The target is the large ribosomal subunit protein uL23 from Candidatus Magasanikbacteria, possibly just one domain of it. The binder is an antibody Fv.

Target sequence: MNSNAHRVLQHPLVSEKAAVAEANSVYTFVINRKASKDAVRQAIKDIYGVSPDRVRMINVEGKKARHGRSLGRRGDWRKALVTLPKGQTISAHEGV

Starting binder: VH: QVQLQQSGPELVRPGVSVKISCKGSGYTFTDHALHWVKQSHAKSLEWIGVFHPYYGYSNYNQKFKGRATMTVDKSSSTAYMELARLTSEDSAIYYCARLFISPDGSSGLDYWGQGTSVTVSS VL: DIVLTQSPASLAVSLGQRATISCRASESVNTEVTSVLNWFQQKPGQPPKLLISAASNLHSGVPARFIGSGSGTDFSLNIHPVEEDDTAMYFCQQGKKVPYTFGGGTKLEIK

A model of the two together, with the target as the first chain:
């Protein structure tokens, strides 16, 4: 598990919504589709040393795309919303 | 057999820096975060910080931020903690300890170095 | 910072009896899945040794007579039966928040 934390957390999600959530101690990561909630908790503990209060997992449907007359679809992906204890902050970009 | 071997005792003057080493063996050094802990006397344990050898992430106790610097040399499986601008209050035993995270999600500092005594003579 | 208050500060127990050490946290050390509260034993001249993780999980190689319990803010370590080898300092430690913090320690002596 320790050596595989980077295979669980792929990168922080960069968006206005994600940045606003950080004001409420919620940190958003793009994660491996096969990662469990427990694996995400362990990865955060491993990398940052802090124990999350809560982890929520969200499956995101890939966007549809057209190529000529055919309709294609980008791959589905997952994100994790990681709530840290009050007053705890992390520099997500430093670890992932 | 997991082992954390620390550098020997230090006797230093006030205002100087000390750099303590912690060499890990018997496990994959980069798989575990390393923590540093100060023990001033039998009942006083203070957390200094954590450094992860693989990810390079560090987090310091605010009390030591700006004076403590944690680094690693991955090729030698050795962590370092440097403490600057020493005073008599820094006289203590300093430990490195590795973080273990079990599959069930419990965690703890399961192996500790033998400790490095630092004495700051006034 | 989460303050951990241990009691008693010192405890003398007869061989074979029960020792009870308490640890109270200034705020909850729970996550949605566990209590991030550990127990350590420290003998003179040695580093701390992990006994219990997650409030009640016995660490590998630790005798079953060490029993951790509690959640939230109130925790205890029970040692039963107490053996001569148990003469040591005992610390609780929280790892939920950084900085990690330790209790003030309990000295156990065998009478």
């Amino acid at each position: 598990m320790n050596s595989n934390a980077h295979r669980v957390l792929q990168h922080p999600l960069v968006s206005e919504k994600a940045a606003v959530a950080e004001a409420n101690s919620v940190y958003t990561f793009v994660i491996n589709r096969k990662a469990s909630k427990d694996a995400v908790r362990q990865a955060i503990k491993d990398i940052y040393g802090v124990s999350p209060d809560r982890v929520r997992m969200i499956n995101v449907e890939g966007k549809k795309a057209r190529h000529g007359r055919s309709l294609g679809r980008r791959g589905d992906w997952r994100k994790a919303l990681v709530t840290l204890p009050k007053g705890q902050t992390i520099s997500a970009h430093e670890g992932v | 057999q997991v082992q954390l071997q620390q550098s020997g005792p230090e006797l230093v003057r006030p205002g100087v820096s000390v750099k303590i080493s912690c060499k890990g063996s018997g496990y994959t050094f980069t798989d575990h975060a390393l923590h540093w802990v100060k023990q001033s006397h039998a009942k006083s344990l203070e957390w200094i910080g954590v450094f992860h050898p693989y990810y390079g992430y560090s987090n310091y106790n605010q009390k030591f931020k700006g004076r403590a610097t944690m680094t690693v040399d991955k090729s030698s499986s050795t962590a370092y903690m440097e403490l600057a601008r020493l005073t008599s209050e820094d006289s203590a035993i300093y430990y490195c300890a590795r973080l273990f995270i079990s599959p069930d999600g419990s965690s703890g500092l399961d192996y500790w170095g033998q400790g490095t005594s630092v004495t700051v003579s006034s | 910072d989460i303050v951990l208050t241990q009691s008693p500060a010192s405890l003398a127990v007869s061989l074979g009896q029960r020792a009870t050490i308490s640890c109270r946290a200034s705020e909850s050390v729970n996550t949605e899945v566990t209590s991030v509260l550990n127990w350590f034993q420290q003998k003179p001249g040695q580093p701390p040794k992990l006994l219990i993780s997650a409030a009640s999980n016995l660490h590998s190689g630790v005798p079953a007579r060490f029993i951790g319990s509690g959640s939230g803010t109130d925790f205890s370590l029970n040692i039963h039966p107490v053996e001569e080898d148990d003469t040591a300092m005992y610390f609780c430690q929280q790892g939920k928040k950084v900085p990690y913090t330790f209790g003030g320690g309990t000295k156990l002596e065998i009478k």

The site centres on a helix carrying target R41, Q42, K45, D46, I47 and Y48, and takes in the following loop through S51, the N-terminal stretch and residues near P85. Numbering is sequential along each chain. Binder residues are marked heavy or light; unmarked residues are the target's. Every structure and binding outcome here is inferred by computation, not observed.

True or false: relative to the starting design, heavy Y54A and Y57N with light T31I and E32K would favor binding. False; predicted binding is far worse. The CDR-H2 tyrosines lay against H6 (heavy Y54) and I47, Y48 and E94 (heavy Y57). In CDR-L1, light T31 touched S51 and light E32 formed a salt bridge with R41. The variant cannot be placed reliably, but lost ring surface and a reversed charge are plausible costs.

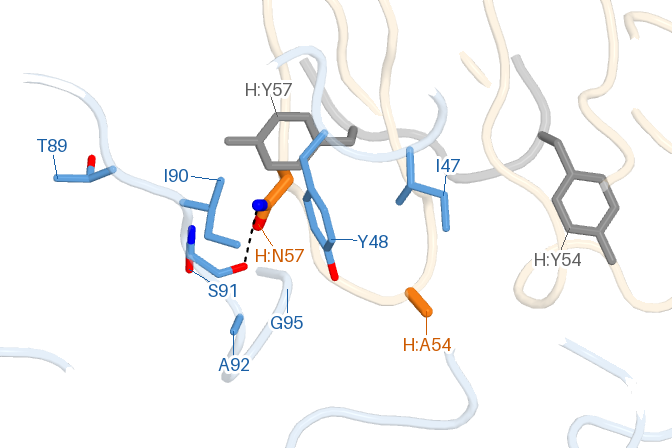
Heavy Y57N and Y54A near target I47, Y48 and G95, with old side chains gray, new ones orange and target residues blue. The close-ups each come from a single predicted structure, whose polar contacts are dashed; the text goes by what most predictions agree on, which may be fewer bonds.

Give me a call on heavy Y57N and N59V with light E32K and V98S: keep, cut, or indifferent? Cut; modelled binding worsens. The binder takes a different pose. Heavy N57 still reaches I47 and Y48, and nearby heavy V59 meets Y48 and G49. However, light K32 puts a positive charge beside R41, and light S98 in CDR-L3 gives up the valine's contacts with V50 and Q88. Repulsion probably contributes.

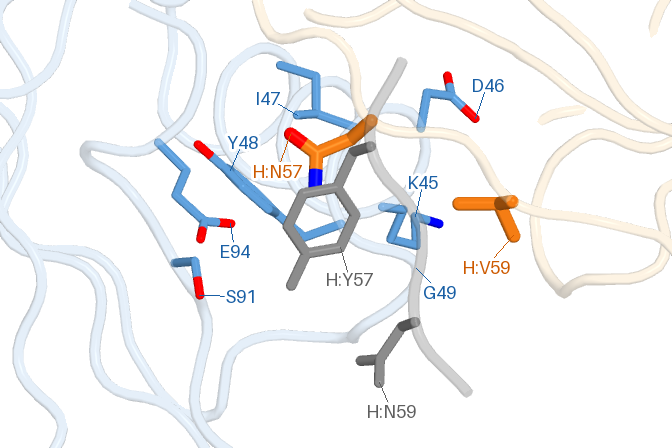
Heavy Y57N and N59V beside target I47, Y48 and G49.

Do heavy D31T and A33H make the binder stick better? No, they are predicted to make binding much worse. Both original CDR-H1 residues only grazed D46, with heavy D31 also brushing N2. No dependable pose emerges, so contacts cannot explain the drop, though histidine may be too bulky where alanine sat.

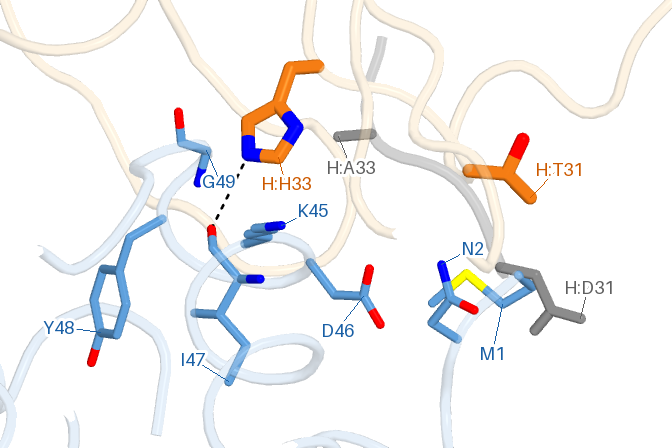
Heavy A33H and D31T near target N2 and D46.

Would heavy Y55H with light V36I weaken or strengthen the grip? Weaken it greatly, by prediction. Heavy H55 in CDR-H2 keeps contact with H6 and I47, but loses the tyrosine's contact with A5 and its hydrogen bond to the H6 backbone. Heavy L99 also leaves K45. Light residue 36 in CDR-L1 skims K45 and S51 either way, so suspicion falls on the shorter ring.

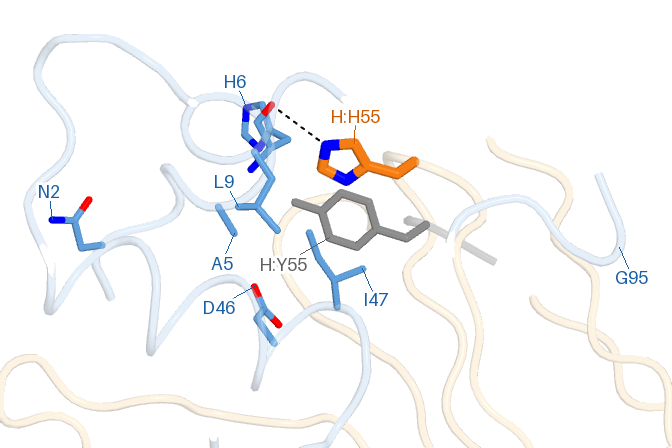
Heavy Y55H among target A5, H6 and I47.

True or false: heavy Y54L, Y55N and P103L with light V98P would favor binding. False; the computed loss is large. The binder sits differently, with heavy L54 on G95 and heavy N55 bonding to the I47 backbone. Heavy residue 103 in CDR-H3 trades its backbone bond to Q42 for contacts around N32 and S36, while light P98 loses V50 and Q88. The new contacts apparently cannot replace the old arrangement.

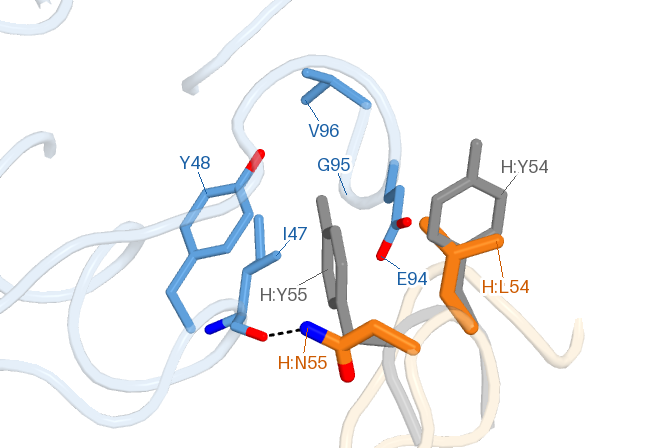
Heavy Y55N and Y54L near target I47 and G95, with the old binder laid onto the new pose.

Keep, cut, or indifferent on heavy Y57L and N59P? Cut; expected binding falls sharply. Heavy L57 hardly reaches I47 and Y48, where the tyrosine sat firmly. Heavy P59 meets G49 instead of brushing Y48, and heavy L99 slips off K45. Proline restricts the backbone and may distort this part of CDR-H2.

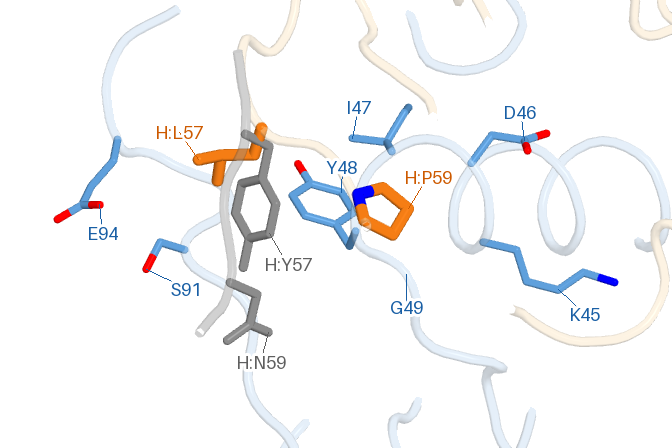
Heavy Y57L and N59P beside target I47, Y48 and G49.

Does the binder hold on better with heavy D31E, Y55L, Y57E and G105P? No, predicted binding is far poorer, and the model finds no convincing placement. Both rings that covered I47 are gone, one replaced by a charge that seems ill suited to that greasy surface. Proline may also strain CDR-H3, where heavy G105 lay just within reach of Q42.

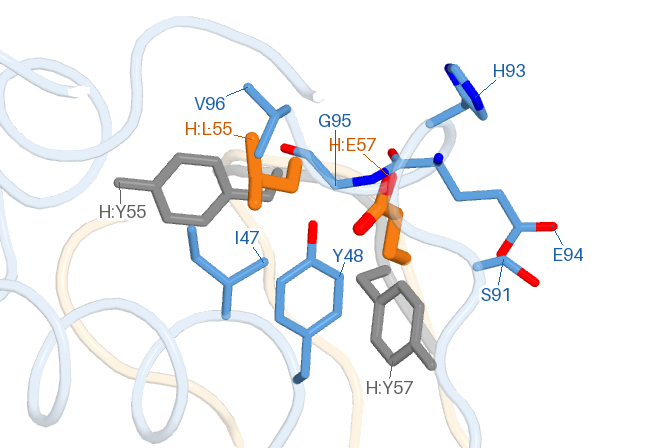
Heavy Y55L and Y57E near target I47, Y48 and E94, with the variant laid onto the earlier pose.

What do heavy Y54F, Y55W, L99F and S102Y do to the grip? They weaken it in the model. In CDR-H3, heavy F99 adds D46 to its K45 contact, and heavy Y102 bonds to Q42 through its backbone. But heavy F54 leaves H6, and heavy W55 rests on R7 and I47 without the bond to H6. Light E32 also loses R54 and V55. Larger rings seem no guarantee of a better fit.

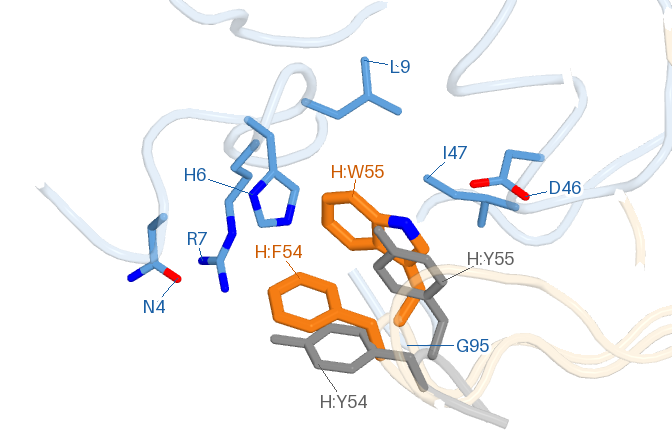
Heavy Y55W and Y54F near target N4, H6, R7 and I47.

True or false: heavy A33S with Y57V would favor binding. True; predicted binding improves, and this variant becomes the running best. Where alanine only grazed D46, heavy S33 makes hydrogen bonds involving both its side chain and its backbone. Heavy V57 keeps I47 and Y48 covered and touches G95 instead of E94. Heavy Y55 shifts from A5 and H6 to L9, and heavy Y54 meets R7. A small hydroxyl suits a close-lying aspartate, though neither swap is tested alone.

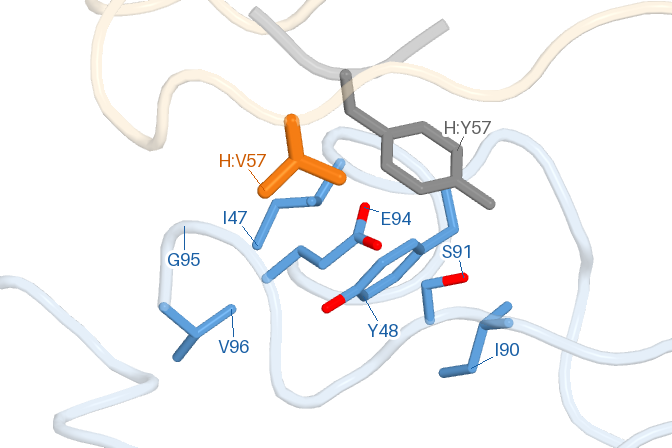
Heavy Y57V against target I47, Y48 and G95.

What is the call on heavy H32K, H52S, V57I and L99K? Cut; modelled binding is far below the running best. Heavy H52 in CDR-H2 bonded to D46 and leaned on I47, and serine has much less reach. Heavy K99 brings positive charge where leucine lay against K45. With no trustworthy pose, these explanations remain guesses.

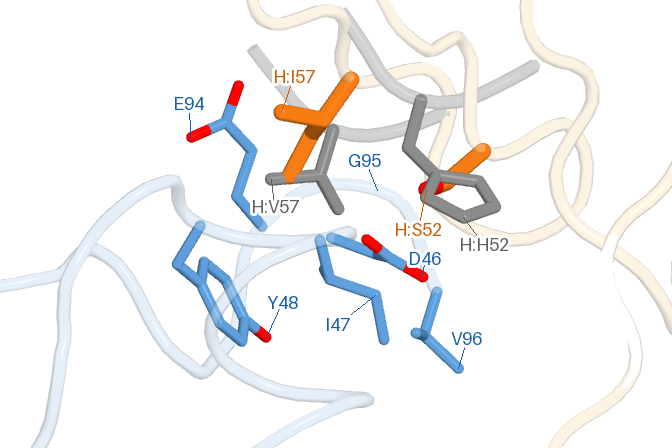
Heavy V57I and H52S near target D46, I47 and Y48.

Would heavy Y55H, N59D and F100I with light T31Q help the binder stick? No, binding is expected to be much worse, and the complex cannot be modelled with confidence. Heavy Y55 covered L9 and I47, while heavy N59 bonded to the Y48 backbone. Aspartate lacks asparagine's side-chain hydrogen donor, which may matter here. Heavy F100 had no lasting target contact but could support CDR-H3.

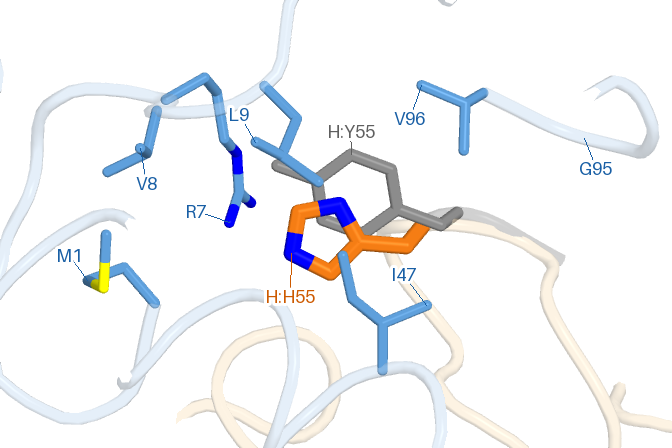
Heavy Y55H near target L9 and I47, with the variant laid onto the earlier pose.

Is the grip weaker or stronger with heavy Y55G and light T31I? Weaker, as computed. Heavy G55 gains a backbone bond to H6, and light I31 settles against S51. However, glycine leaves L9 and I47 without the ring, and neighbouring heavy Y54 and V57 lose R7 and G95. The tyrosine may help seat the whole loop.

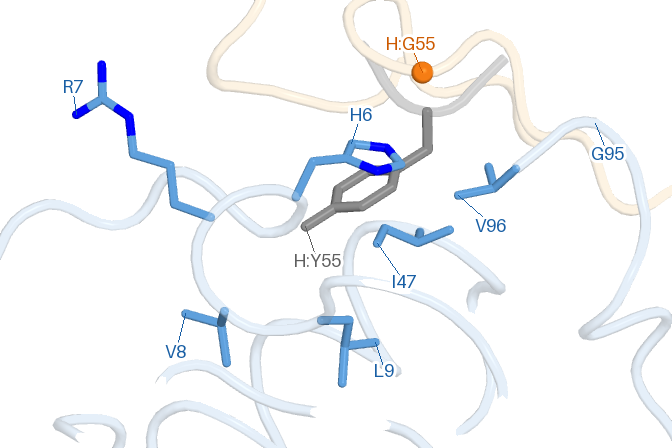
Heavy Y55G near target H6, L9 and I47.

True or false: heavy Y55T with light K96N would favor binding. False; the prediction is weaker binding. Heavy T55 reaches I47 but not L9. In CDR-L3, light N96 keeps the backbone bond with S51 but loses P85, and light K97 loses its bond to K86. Both new side chains appear too short for the surfaces their predecessors covered.

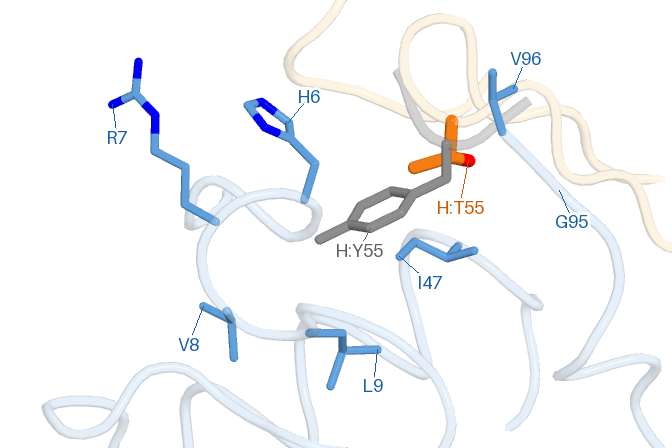
Heavy Y55T near target L9 and I47.

Should heavy Y54K, L99Y, S102E and G105F be kept or cut? Cut; predicted binding worsens. Heavy F105 spreads over D38, R41 and Q42, heavy E102 bonds to Q42 through its backbone, and heavy Y99 stays on K45. Heavy K54 exchanges R7 for a bond to the S3 backbone. Meanwhile heavy S33 loses its hydrogen bonds to D46, which may outweigh the added surface.

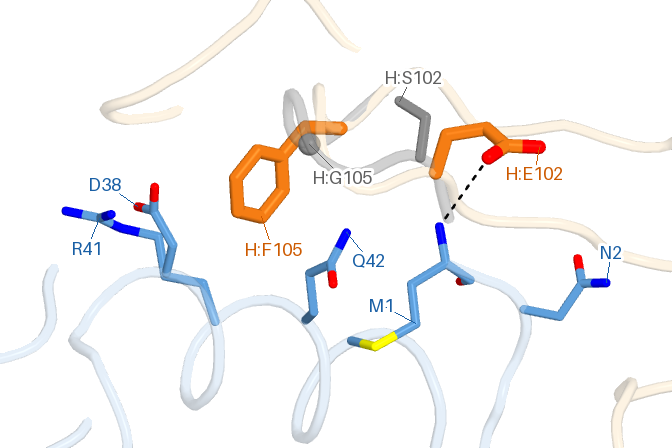
Heavy G105F and S102E beside target D38, R41 and Q42.

Do heavy H32L, H52V and P103V with light G95W improve the hold? No, it is far worse in the model, and the pose shifts. Heavy V52 touches D46 but cannot bond to it as histidine did, and heavy S33 loses much of its hold there. Heavy V103 leaves Q42 for M1. Light W95 in CDR-L3 keeps the backbone bond to K45 but drops the one to S51. Stripping polar partners from D46 is a likely cost.

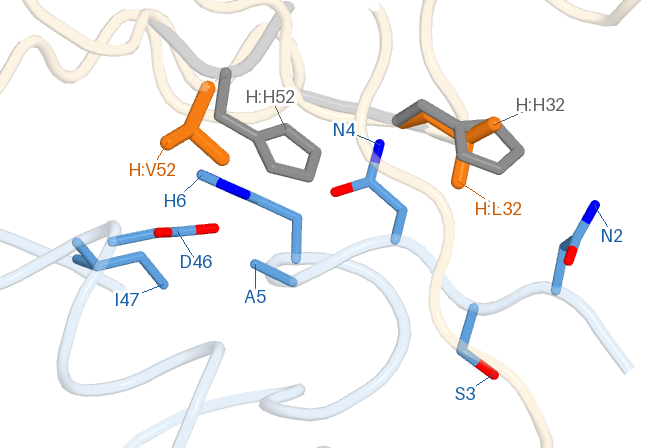
Heavy H52V and H32L near target S3, N4 and D46, with the old binder laid onto the new pose.

Do heavy D104S and S107A with light V36H and K96Y weaken or strengthen the grip? They are predicted to strengthen it, giving a new running best. Light H36 rests on S51 and hydrogen-bonds to it, where valine hardly reached. Light Y96 retains the S51 backbone bond and P85 contact, and adds packing and a hydrogen bond with D53. The CDR-H3 swaps change no contacts, so the polar rings are the likelier cause, although nothing isolates them.

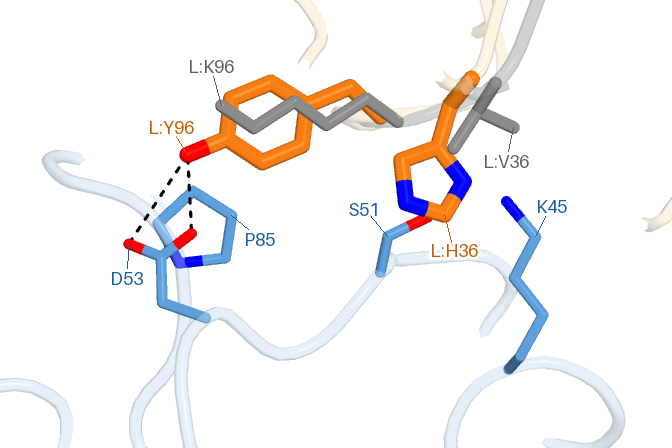
Light K96Y and V36H beside target S51, D53 and P85.

True or false: light Y96P with K97R would favor binding. False; computed binding declines. Light P96 keeps the backbone bond with S51 but gives up D53 and P85. Light R97 still lies on P85 and Q88 without bonding to K86, and light G95 loses its bond to S51. Proline lacks tyrosine's reach and may also reshape the loop.

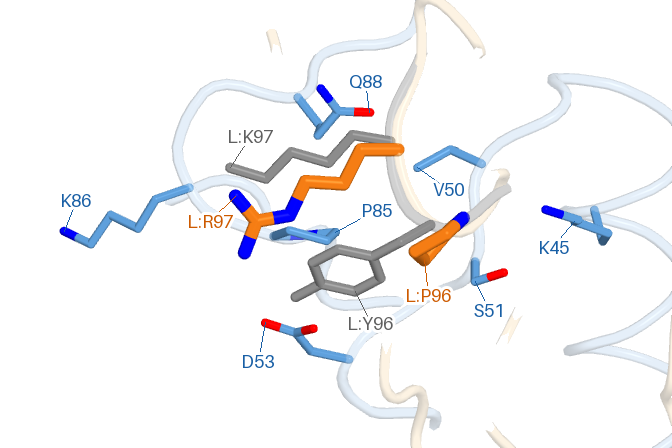
Light Y96P and K97R near target S51, D53, P85 and K86.

The best design overall carries heavy A33S, Y57V, D104S and S107A with light V36H and K96Y. Its interface is modelled confidently, and it is predicted to bind far better than the start.

Final binder: VH: QVQLQQSGPELVRPGVSVKISCKGSGYTFTDHSLHWVKQSHAKSLEWIGVFHPYYGVSNYNQKFKGRATMTVDKSSSTAYMELARLTSEDSAIYYCARLFISPSGSAGLDYWGQGTSVTVSS VL: DIVLTQSPASLAVSLGQRATISCRASESVNTEVTSHLNWFQQKPGQPPKLLISAASNLHSGVPARFIGSGSGTDFSLNIHPVEEDDTAMYFCQQGYKVPYTFGGGTKLEIK

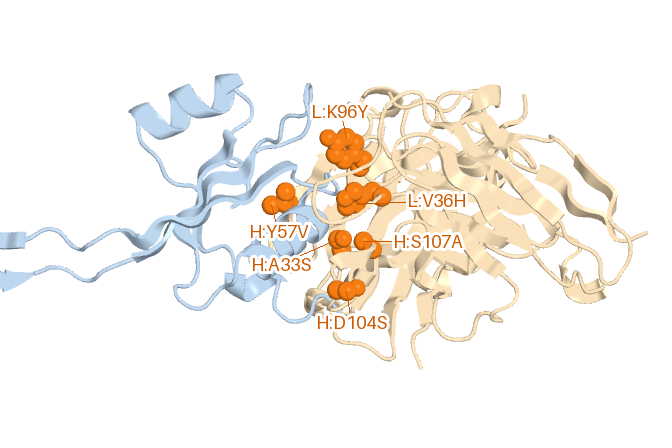
The whole final complex, with the target pale blue, the binder pale orange and side chains that differ from the start as orange spheres.

For this target, the predictions favor hydrogen-bonding partners around D46, supplied by a small serine at heavy 33 and histidine at heavy 52. The patch of L9, I47 and Y48 suits tyrosine at heavy 55 and compact valine at heavy 57, with heavy N59 bonding to the Y48 backbone. Heavy L99 and I101 lie against the helix around K45, which light G95 and Y100 hold with hydrogen bonds. Polar rings at light 36 and 96 suit S51 and D53, while light K97 and V98 cover P85, Q88 and V50.

The predictions disfavor positive charge facing R41 or K45, prolines introduced into the contact loops, and extra bulk gained at the expense of the D46 bonds. Every variant replacing heavy Y55 also fares worse. Since the swaps all come in groups, these preferences for individual positions remain inferences.